Target sequence: MDLVTDTERIVTREDLANFVAALAAAADSPEVDEWENNNLPRFLDGLSGWLYGMRGYFVNQGLNEPEQPSWKLVGEMLAAATLYE

Starting nanobody (VHH) sequence: QVQLQESGGGLVQPGGSLRLSCAASGSDISNDAMGWYRQPPGKQREWVATITSEGTTNYADSVKGRFAISRDNAKNTVYLQMNDLKPEDTAVYYCNAYLGPRRSWGQGTQVTVSS

Modelled complex:
Amino acid sequence: MDLVTDTERIVTREDLANFVAALAAAADSPEVDEWENNNLPRFLDGLSGWLYGMRGYFVNQGLNEPEQPSWKLVGEMLAAATLYE
Amino acid sequence: QVQLQESGGGLVQPGGSLRLSCAASGSDISNDAMGWYRQPPGKQREWVATITSEGTTNYADSVKGRFAISRDNAKNTVYLQMNDLKPEDTAVYYCNAYLGPRRSWGQGTQVTVSS
């Protein structure tokens, strides 16, 4: 799966559910070996770290951090968690 | 690019204290969350503490009440005060900046707690 392209398509809760199902299938396949964070502890630490860094990401680009996560942003953070090392 | 350098590690007896410093250069870290991790001998690196840009702190259960993370944005520096040290706190301690698509990590500083 192409994580960047696939998160761009997320608009609804159902789109996010479909994305997460595809991510789960990738995790259960040889594709998971290309993730930096390829086991549960590392994935959750990567997700936590990306969330801690999210404010700085928006502020350093001159953007406001959103008050509520969109379905797309949830997909983006899950995709980022696979690689955020 | 931010570069991080830890210091303040050393050999200390159980019950002792150490203060670690993490000096950042190349970029201002005042808008970034900062963290400390440690790697005990023969084990994977584990999370210790995080401080947000607003100063909110969070700790691993194993260090809560004994360790305190703080920041001084004017000095572009993060600290870890470690009190009541125990042998299980022996590790290389790393600071990180939670930046962009990847974190920045320091080189680490060794803390050894031994009688």

The target was a DUF7660 domain-containing protein from Nonomuraea glycinis, possibly just one domain of it. The site comprised helical residues from Asp45 to Asn60, including Gly49, Tyr52, Arg55 and Gly56, plus loop residues Tyr84 and Glu85. Numbering is sequential along each chain, with no antibody scheme. Every structure and binding effect here was computed, not measured. Each round altered the nanobody's best sequence so far, the parent sequence, and was compared with it.

## Round 1: position 102

The first replacement was arginine 102 to glycine in CDR3, where the arginine only grazed target Tyr84 and Glu85. For this variant, binding probably improved, and it became the parent sequence.

Gly102 brushed Tyr84, and nanobody Arg45 gained a salt bridge to Glu85. Nanobody Trp105 lost its hydrogen bond to the Glu85 backbone, and Glu54 stopped packing against target Arg55. Shedding an underused side chain may have helped the loop settle.

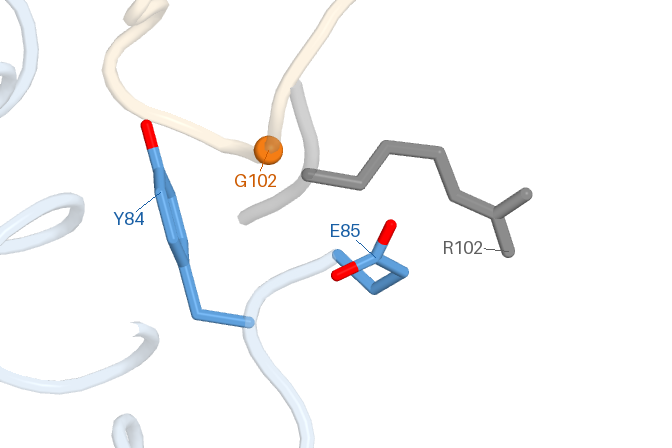
Arginine 102 to glycine near target Tyr84 and Glu85, with the old side chain gray, the new one orange and target residues blue. Dashes in these pictures mark polar contacts in a single prediction; a bond that most other predictions lack is treated as absent in the text.

## Round 2: position 98

Next came tyrosine 98 to glutamine. This CDR3 ring lay against target Gly49 and Tyr52. Predicted binding after the replacement was much weaker, so the tyrosine stayed.

No reliable pose emerged. Glycine leaves a flat patch on a helix, which a ring probably covered better than a flexible, polar chain could.

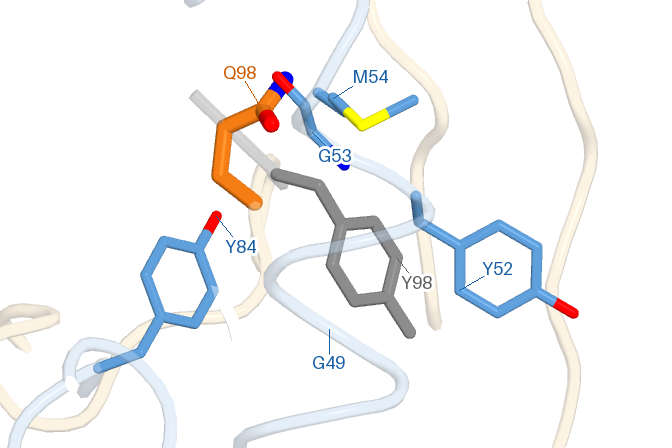
Tyrosine 98 to glutamine, overlaid on the parent pose near target Gly49, Tyr52 and Tyr84.

## Round 3: position 52

In CDR2, threonine 52 to valine altered a residue resting on the target's Tyr52. The model suggested that this left affinity about where it was, and the parent sequence was kept.

Valine packed against the same ring. It has threonine's shape without the hydroxyl, so that group apparently mattered little.

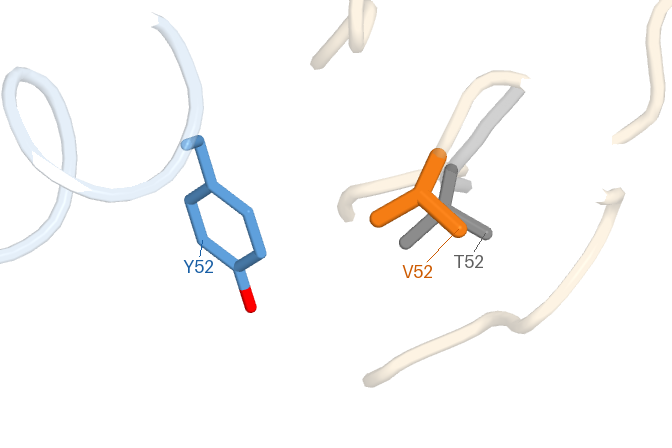
Threonine 52 to valine beside target Tyr52.

## Round 4: position 101

The replacement was proline 101 to asparagine, at a CDR3 position in slight contact with target Tyr84. For this variant, binding probably improved, and it was carried forward.

Asn101 only skimmed target Asn60, but nanobody Arg103 gained a salt bridge to Glu85. Proline restricts the backbone, so its removal may have let the loop sit more comfortably.

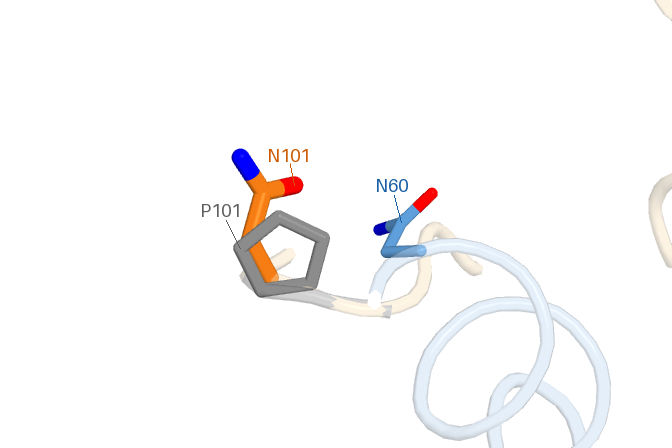
Proline 101 to asparagine near target Asn60.

## Round 5: position 103

This round tried arginine 103 to leucine in CDR3. The arginine formed salt bridges with target Asp45 and Glu85, hydrogen-bonded to the Asp45 backbone, and packed against Tyr84 and Glu85. Computed binding afterwards was much weaker, and the replacement was dropped.

The complex could not be placed with confidence. Leucine offers neither charge nor side-chain hydrogen bonds, which probably left this acidic patch without a partner.

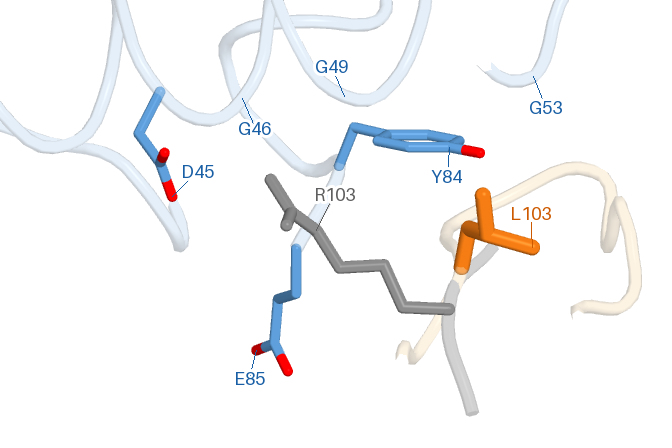
Arginine 103 to leucine near target Asp45, Tyr84 and Glu85.

## Round 6: positions 98, 100 and 102

Tyrosine 98 to arginine, glycine 100 to asparagine and glycine 102 to aspartate came together. Tyr98 covered target Gly49 and Tyr52, Gly100 skimmed Trp50, Gly53, Gly56, Tyr57 and Asn60, and the Gly102 backbone by now hydrogen-bonded to Tyr84. The model suggested far lower affinity, so none was kept.

There was no dependable pose. Ring loss, crowding at the helix and a new negative charge near Glu85 were all plausible causes, but could not be separated.

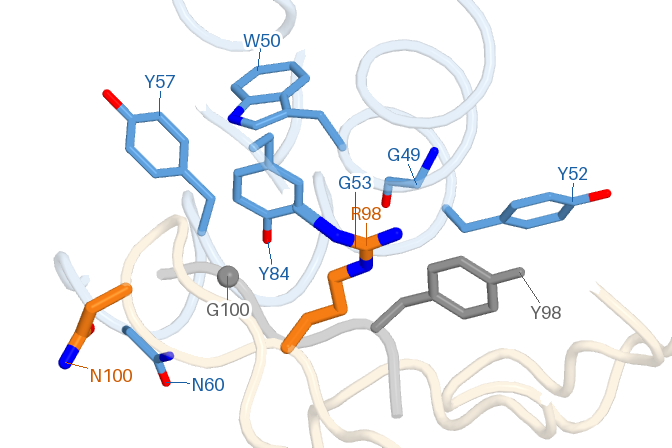
Tyrosine 98 to arginine and glycine 100 to asparagine near target Gly49, Tyr52, Gly53 and Tyr57.

## Round 7: position 98

Tyrosine 98 to lysine again changed the ring over target Gly49 and Tyr52. For this variant, binding probably deteriorated, and the tyrosine was retained.

Lysine reached Tyr52 but not Gly49. Nanobody Arg103 lost its Asp45 backbone hydrogen bond and Glu85 salt bridge, although it and Trp105 gained hydrogen bonds to the Glu85 backbone. A narrow chain seemed only a partial substitute for a flat ring.

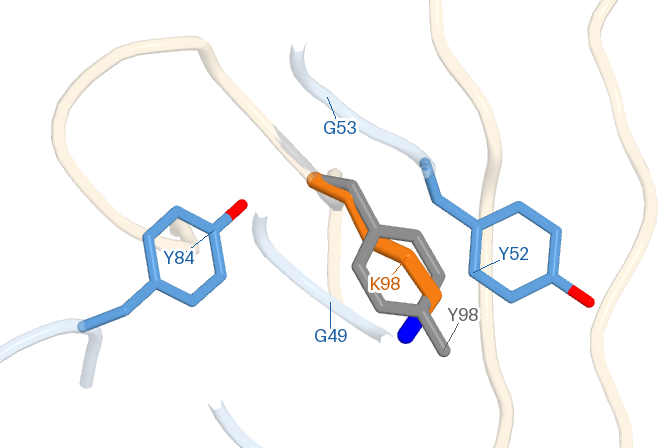
Tyrosine 98 to lysine near target Gly49 and Tyr52.

## Round 8: positions 98, 102 and 103

This variant combined tyrosine 98 to phenylalanine, glycine 102 to asparagine and arginine 103 to tryptophan. The old residues respectively covered target Gly49 and Tyr52, bonded to Tyr84, and bridged Asp45 and Glu85. Predicted binding was much weaker, and the set was discarded.

No trustworthy pose was found. Losing the charge at 103 was a likely contributor, given round 5, though it was not isolated here.

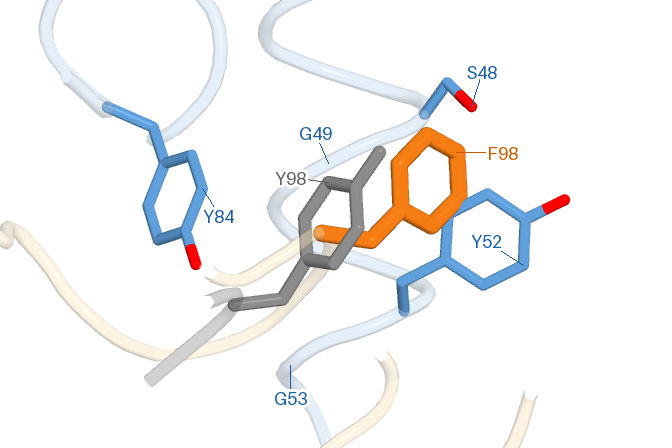
Tyrosine 98 to phenylalanine, overlaid on the parent pose near target Gly49, Tyr52 and Tyr84.

## Round 9: position 99

Leucine 99 to isoleucine altered a CDR3 residue whose backbone hydrogen-bonded to target Tyr84. The model suggested lower affinity than before, so leucine stayed.

The bond survived, and the contacts did not explain the decline. Isoleucine branches closer to the backbone and may have strained the loop.

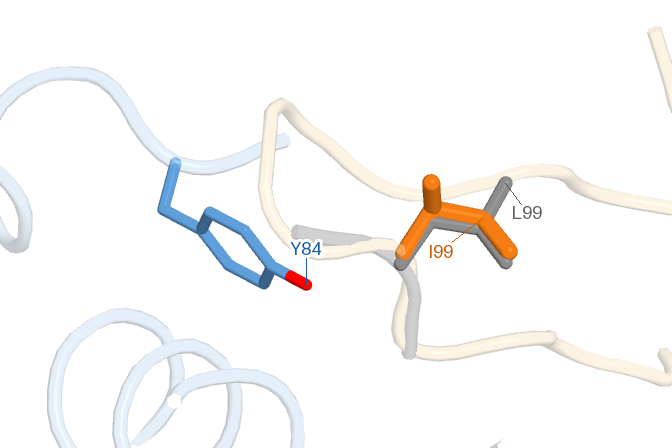
Leucine 99 to isoleucine beside target Tyr84.

## Round 10: position 52

Threonine 52 to methionine revisited the CDR2 contact with target Tyr52. For this variant, binding probably remained about the same, and it was not adopted.

Methionine also packed on the ring, while nanobody Glu54 lost its salt bridge to target Arg55. Position 52 appeared tolerant, and that bridge seemed dispensable.

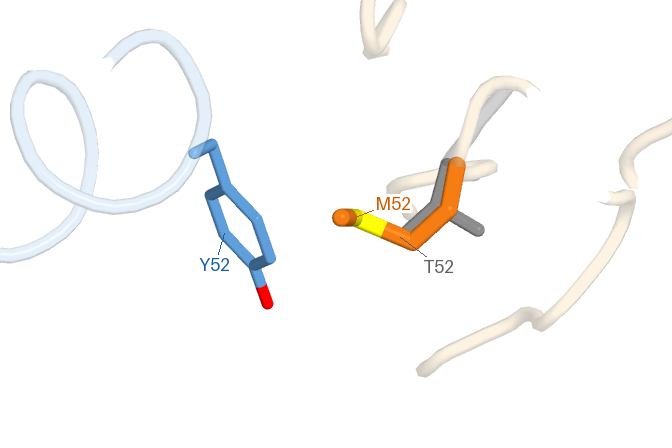
Threonine 52 to methionine beside target Tyr52.

## Round 11: positions 32, 101 and 102

The replacements were aspartate 32 to tyrosine in CDR1, asparagine 101 to serine and glycine 102 to arginine. Asp32 had no consistent contact in this parent, Asn101 grazed target Asn60, and the Gly102 backbone bonded to Tyr84. Computed binding was much weaker, so the parent sequence stood.

Tyr32 packed on target Gly56 and hydrogen-bonded to Asn60, Ser101 brushed Tyr57 and Tyr84, and Arg102 kept the backbone bond. Nanobody Gly100 took over Leu99's bond to Tyr84, and Trp105 engaged Glu85 while Arg103 lost its bridge there. Reversing round 1 may have contributed; the added contacts evidently did not compensate.

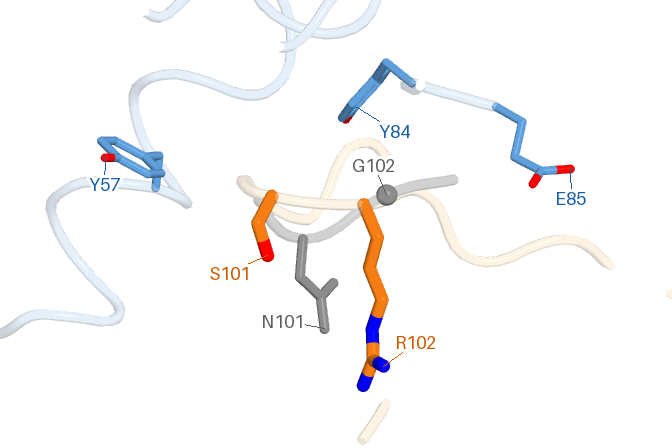
Glycine 102 to arginine and asparagine 101 to serine near target Tyr57, Tyr84 and Glu85.

## Round 12: position 98

Tyrosine 98 to phenylalanine was tried alone, at the contact with target Gly49 and Tyr52. The model suggested essentially unchanged affinity, and tyrosine remained.

Phenylalanine preserved both contacts, implying that the ring mattered and the hydroxyl did not. This pointed to the other replacements in round 8.

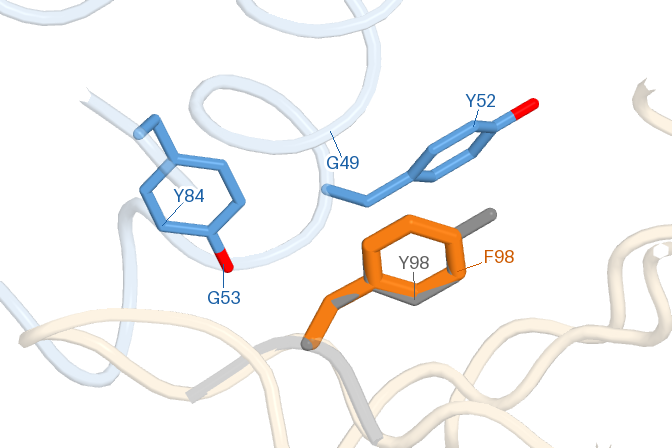
Tyrosine 98 to phenylalanine near target Gly49 and Tyr52.

## Round 13: positions 54, 98 and 102

Glutamate 54 to tyrosine in CDR2 accompanied tyrosine 98 to phenylalanine and glycine 102 to alanine. Glu54 had paired with target Arg55, Tyr98 with Gly49 and Tyr52, and Gly102 with Tyr84. For this variant, binding probably deteriorated sharply, and it was set aside.

Tyr54 found no stable contact, Phe98 packed as before, and Ala102 lost the backbone bond, merely brushing Tyr84 and Glu85. Since phenylalanine alone was neutral, position 54, position 102 or both were the likelier cause.

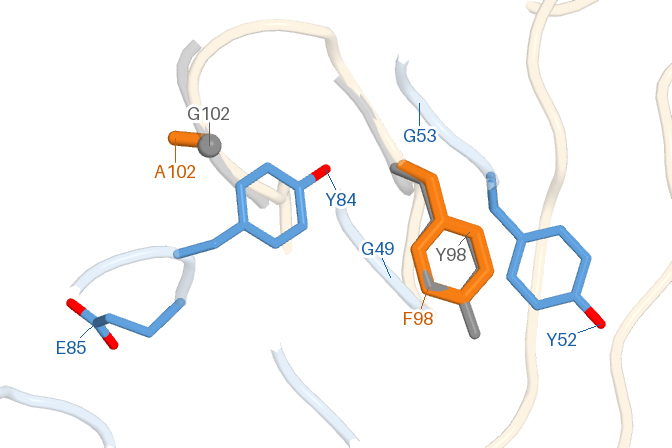
Tyrosine 98 to phenylalanine and glycine 102 to alanine near target Gly49, Tyr52, Tyr84 and Glu85.

## Round 14: positions 50, 52 and 100

This round joined threonine 50 to aspartate, threonine 52 to valine and glycine 100 to asparagine. Both CDR2 threonines rested on target Tyr52, while Gly100 skimmed the helix. Predicted binding was much weaker, and nothing was carried forward.

The pose was unresolved. Valine had been tolerated earlier, so suspicion fell on a charge against the target's ring or on asparagine crowding the helix.

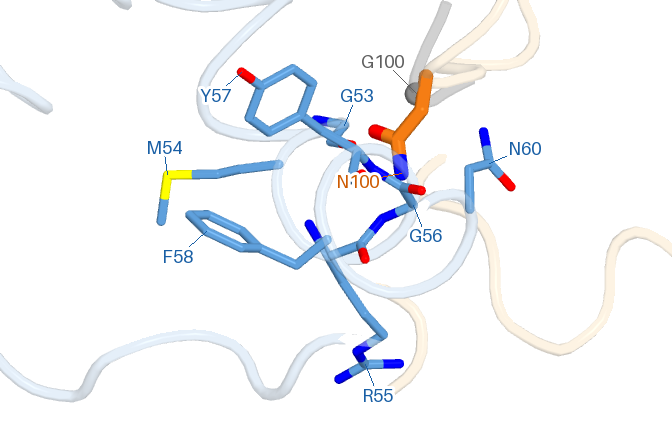
Glycine 100 to asparagine, overlaid on the parent pose near target Gly53, Gly56, Tyr57 and Asn60.

## Round 15: position 102

Glycine 102 to tyrosine changed a residue bonded through its backbone to target Tyr84. The model suggested lower affinity, so glycine stayed.

That bond persisted, but nanobody Leu99 lost its own bond to Tyr84, and Arg103 its bridge to Glu85. As with arginine, a large side chain here seemed to disturb the surrounding loop.

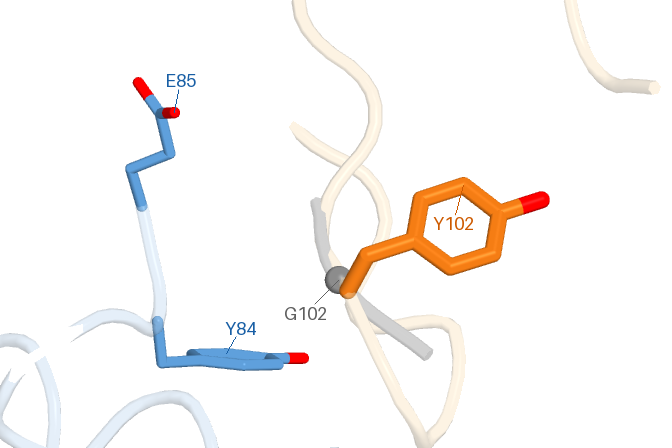
Glycine 102 to tyrosine near target Tyr84 and Glu85.

## Round 16: positions 34, 53 and 100

The replacements were methionine 34 to leucine in CDR1, serine 53 to arginine in CDR2 and glycine 100 to alanine. Met34 made no lasting target contact, Ser53 hydrogen-bonded to target Arg55, and Gly100 lightly touched the helix around Gly56. For this variant, binding probably improved, and it became the parent sequence.

Ala100 packed on Gly56, Leu34 stayed off the interface, and Arg53 lay against Arg55 despite their like charges. Nanobody Asn31 also packed on Arg55, and Arg103 and Trp105 bonded to the Glu85 backbone. Thr52's packing was lost, as were the Glu54 bridge to Arg55 and the Arg103 bridge to Glu85. A methyl group plausibly fitted the space over Gly56, but no single replacement could be credited.

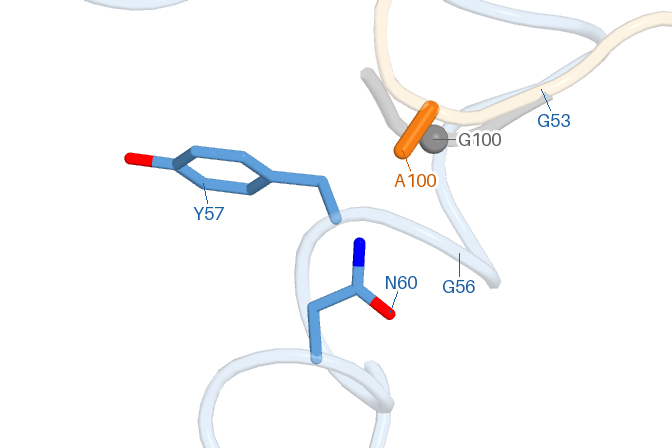
Glycine 100 to alanine near target Gly53, Gly56, Tyr57 and Asn60.

## Round 17: position 98

Tyrosine 98 to tryptophan enlarged the ring over target Gly49 and Tyr52. Computed binding afterwards was weaker, and tyrosine was kept.

Tryptophan held both contacts and reached Tyr84, but nanobody Arg103 and Trp105 lost their hydrogen bonds to the Asp45 and Glu85 backbones, respectively. The extra bulk probably displaced its neighbors.

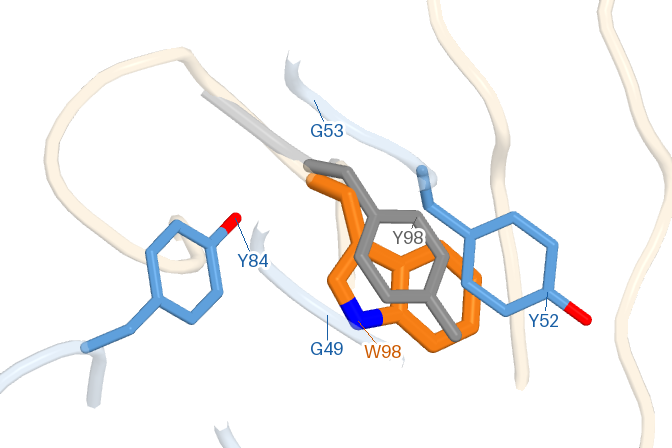
Tyrosine 98 to tryptophan near target Gly49, Tyr52 and Tyr84.

## Round 18: position 103

Arginine 103 to lysine altered the residue that bridged to target Asp45, bonded to the Asp45 and Glu85 backbones, and packed on Tyr84 and Glu85. The model suggested that affinity stayed about where it was, and arginine remained.

Lysine kept the salt bridge and packing, and bonded backbone to backbone with Glu85. Nanobody Thr52 regained its packing, while Trp105 lost its Glu85 bond. Set against leucine, this suggested that a long, positively charged side chain was what counted.

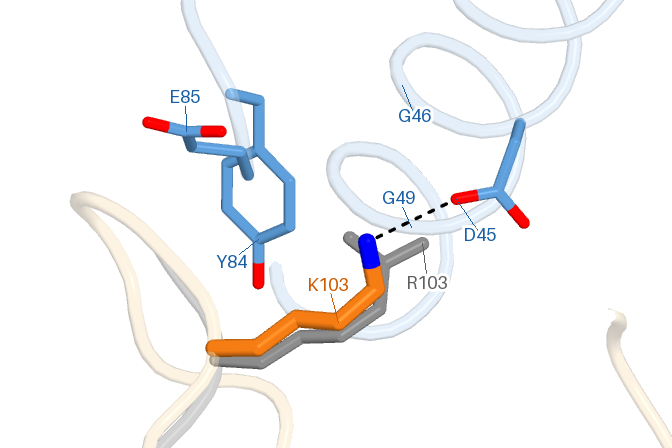
Arginine 103 to lysine near target Asp45, Tyr84 and Glu85.

## The resulting design

The best design came from round 16 and was predicted to bind far better than the start, with a confidently modelled interface. It carried Leu34, Arg53, Ala100, Asn101 and Gly102.

Final sequence: QVQLQESGGGLVQPGGSLRLSCAASGSDISNDALGWYRQPPGKQREWVATITREGTTNYADSVKGRFAISRDNAKNTVYLQMNDLKPEDTAVYYCNAYLANGRSWGQGTQVTVSS

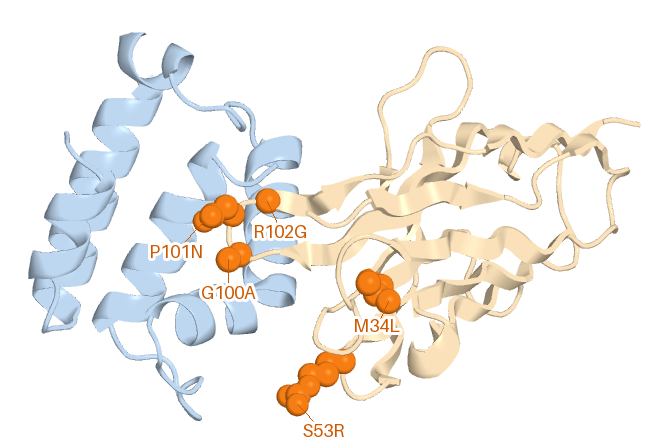
The final complex, with the target pale blue, the nanobody pale orange and side chains differing from the start as orange spheres.

The predictions favored an interface carried by CDR3: tyrosine or phenylalanine at 98 over target Gly49 and Tyr52, and arginine or lysine at 103 against Asp45, Tyr84 and Glu85. Between them, they favored leucine at 99 and glycine at 102, both bonding to Tyr84 through the backbone, and asparagine over proline at 101. Alanine at 100 and arginine at 53 were supported only in combination with leucine at 34. Nanobody Tyr37 on target Asp45, Ala33 and Thr50 on Tyr52, Asn31 on Arg55 and Trp105 on Glu85 completed the interface, though none was tested alone, and position 52 was permissive.

The predictions argued against flexible polar chains or tryptophan at 98, isoleucine at 99, bulk at 102 and loss of the positive charge at 103. Asparagine at 100 and aspartate at 50 were suspect, but appeared only in combinations.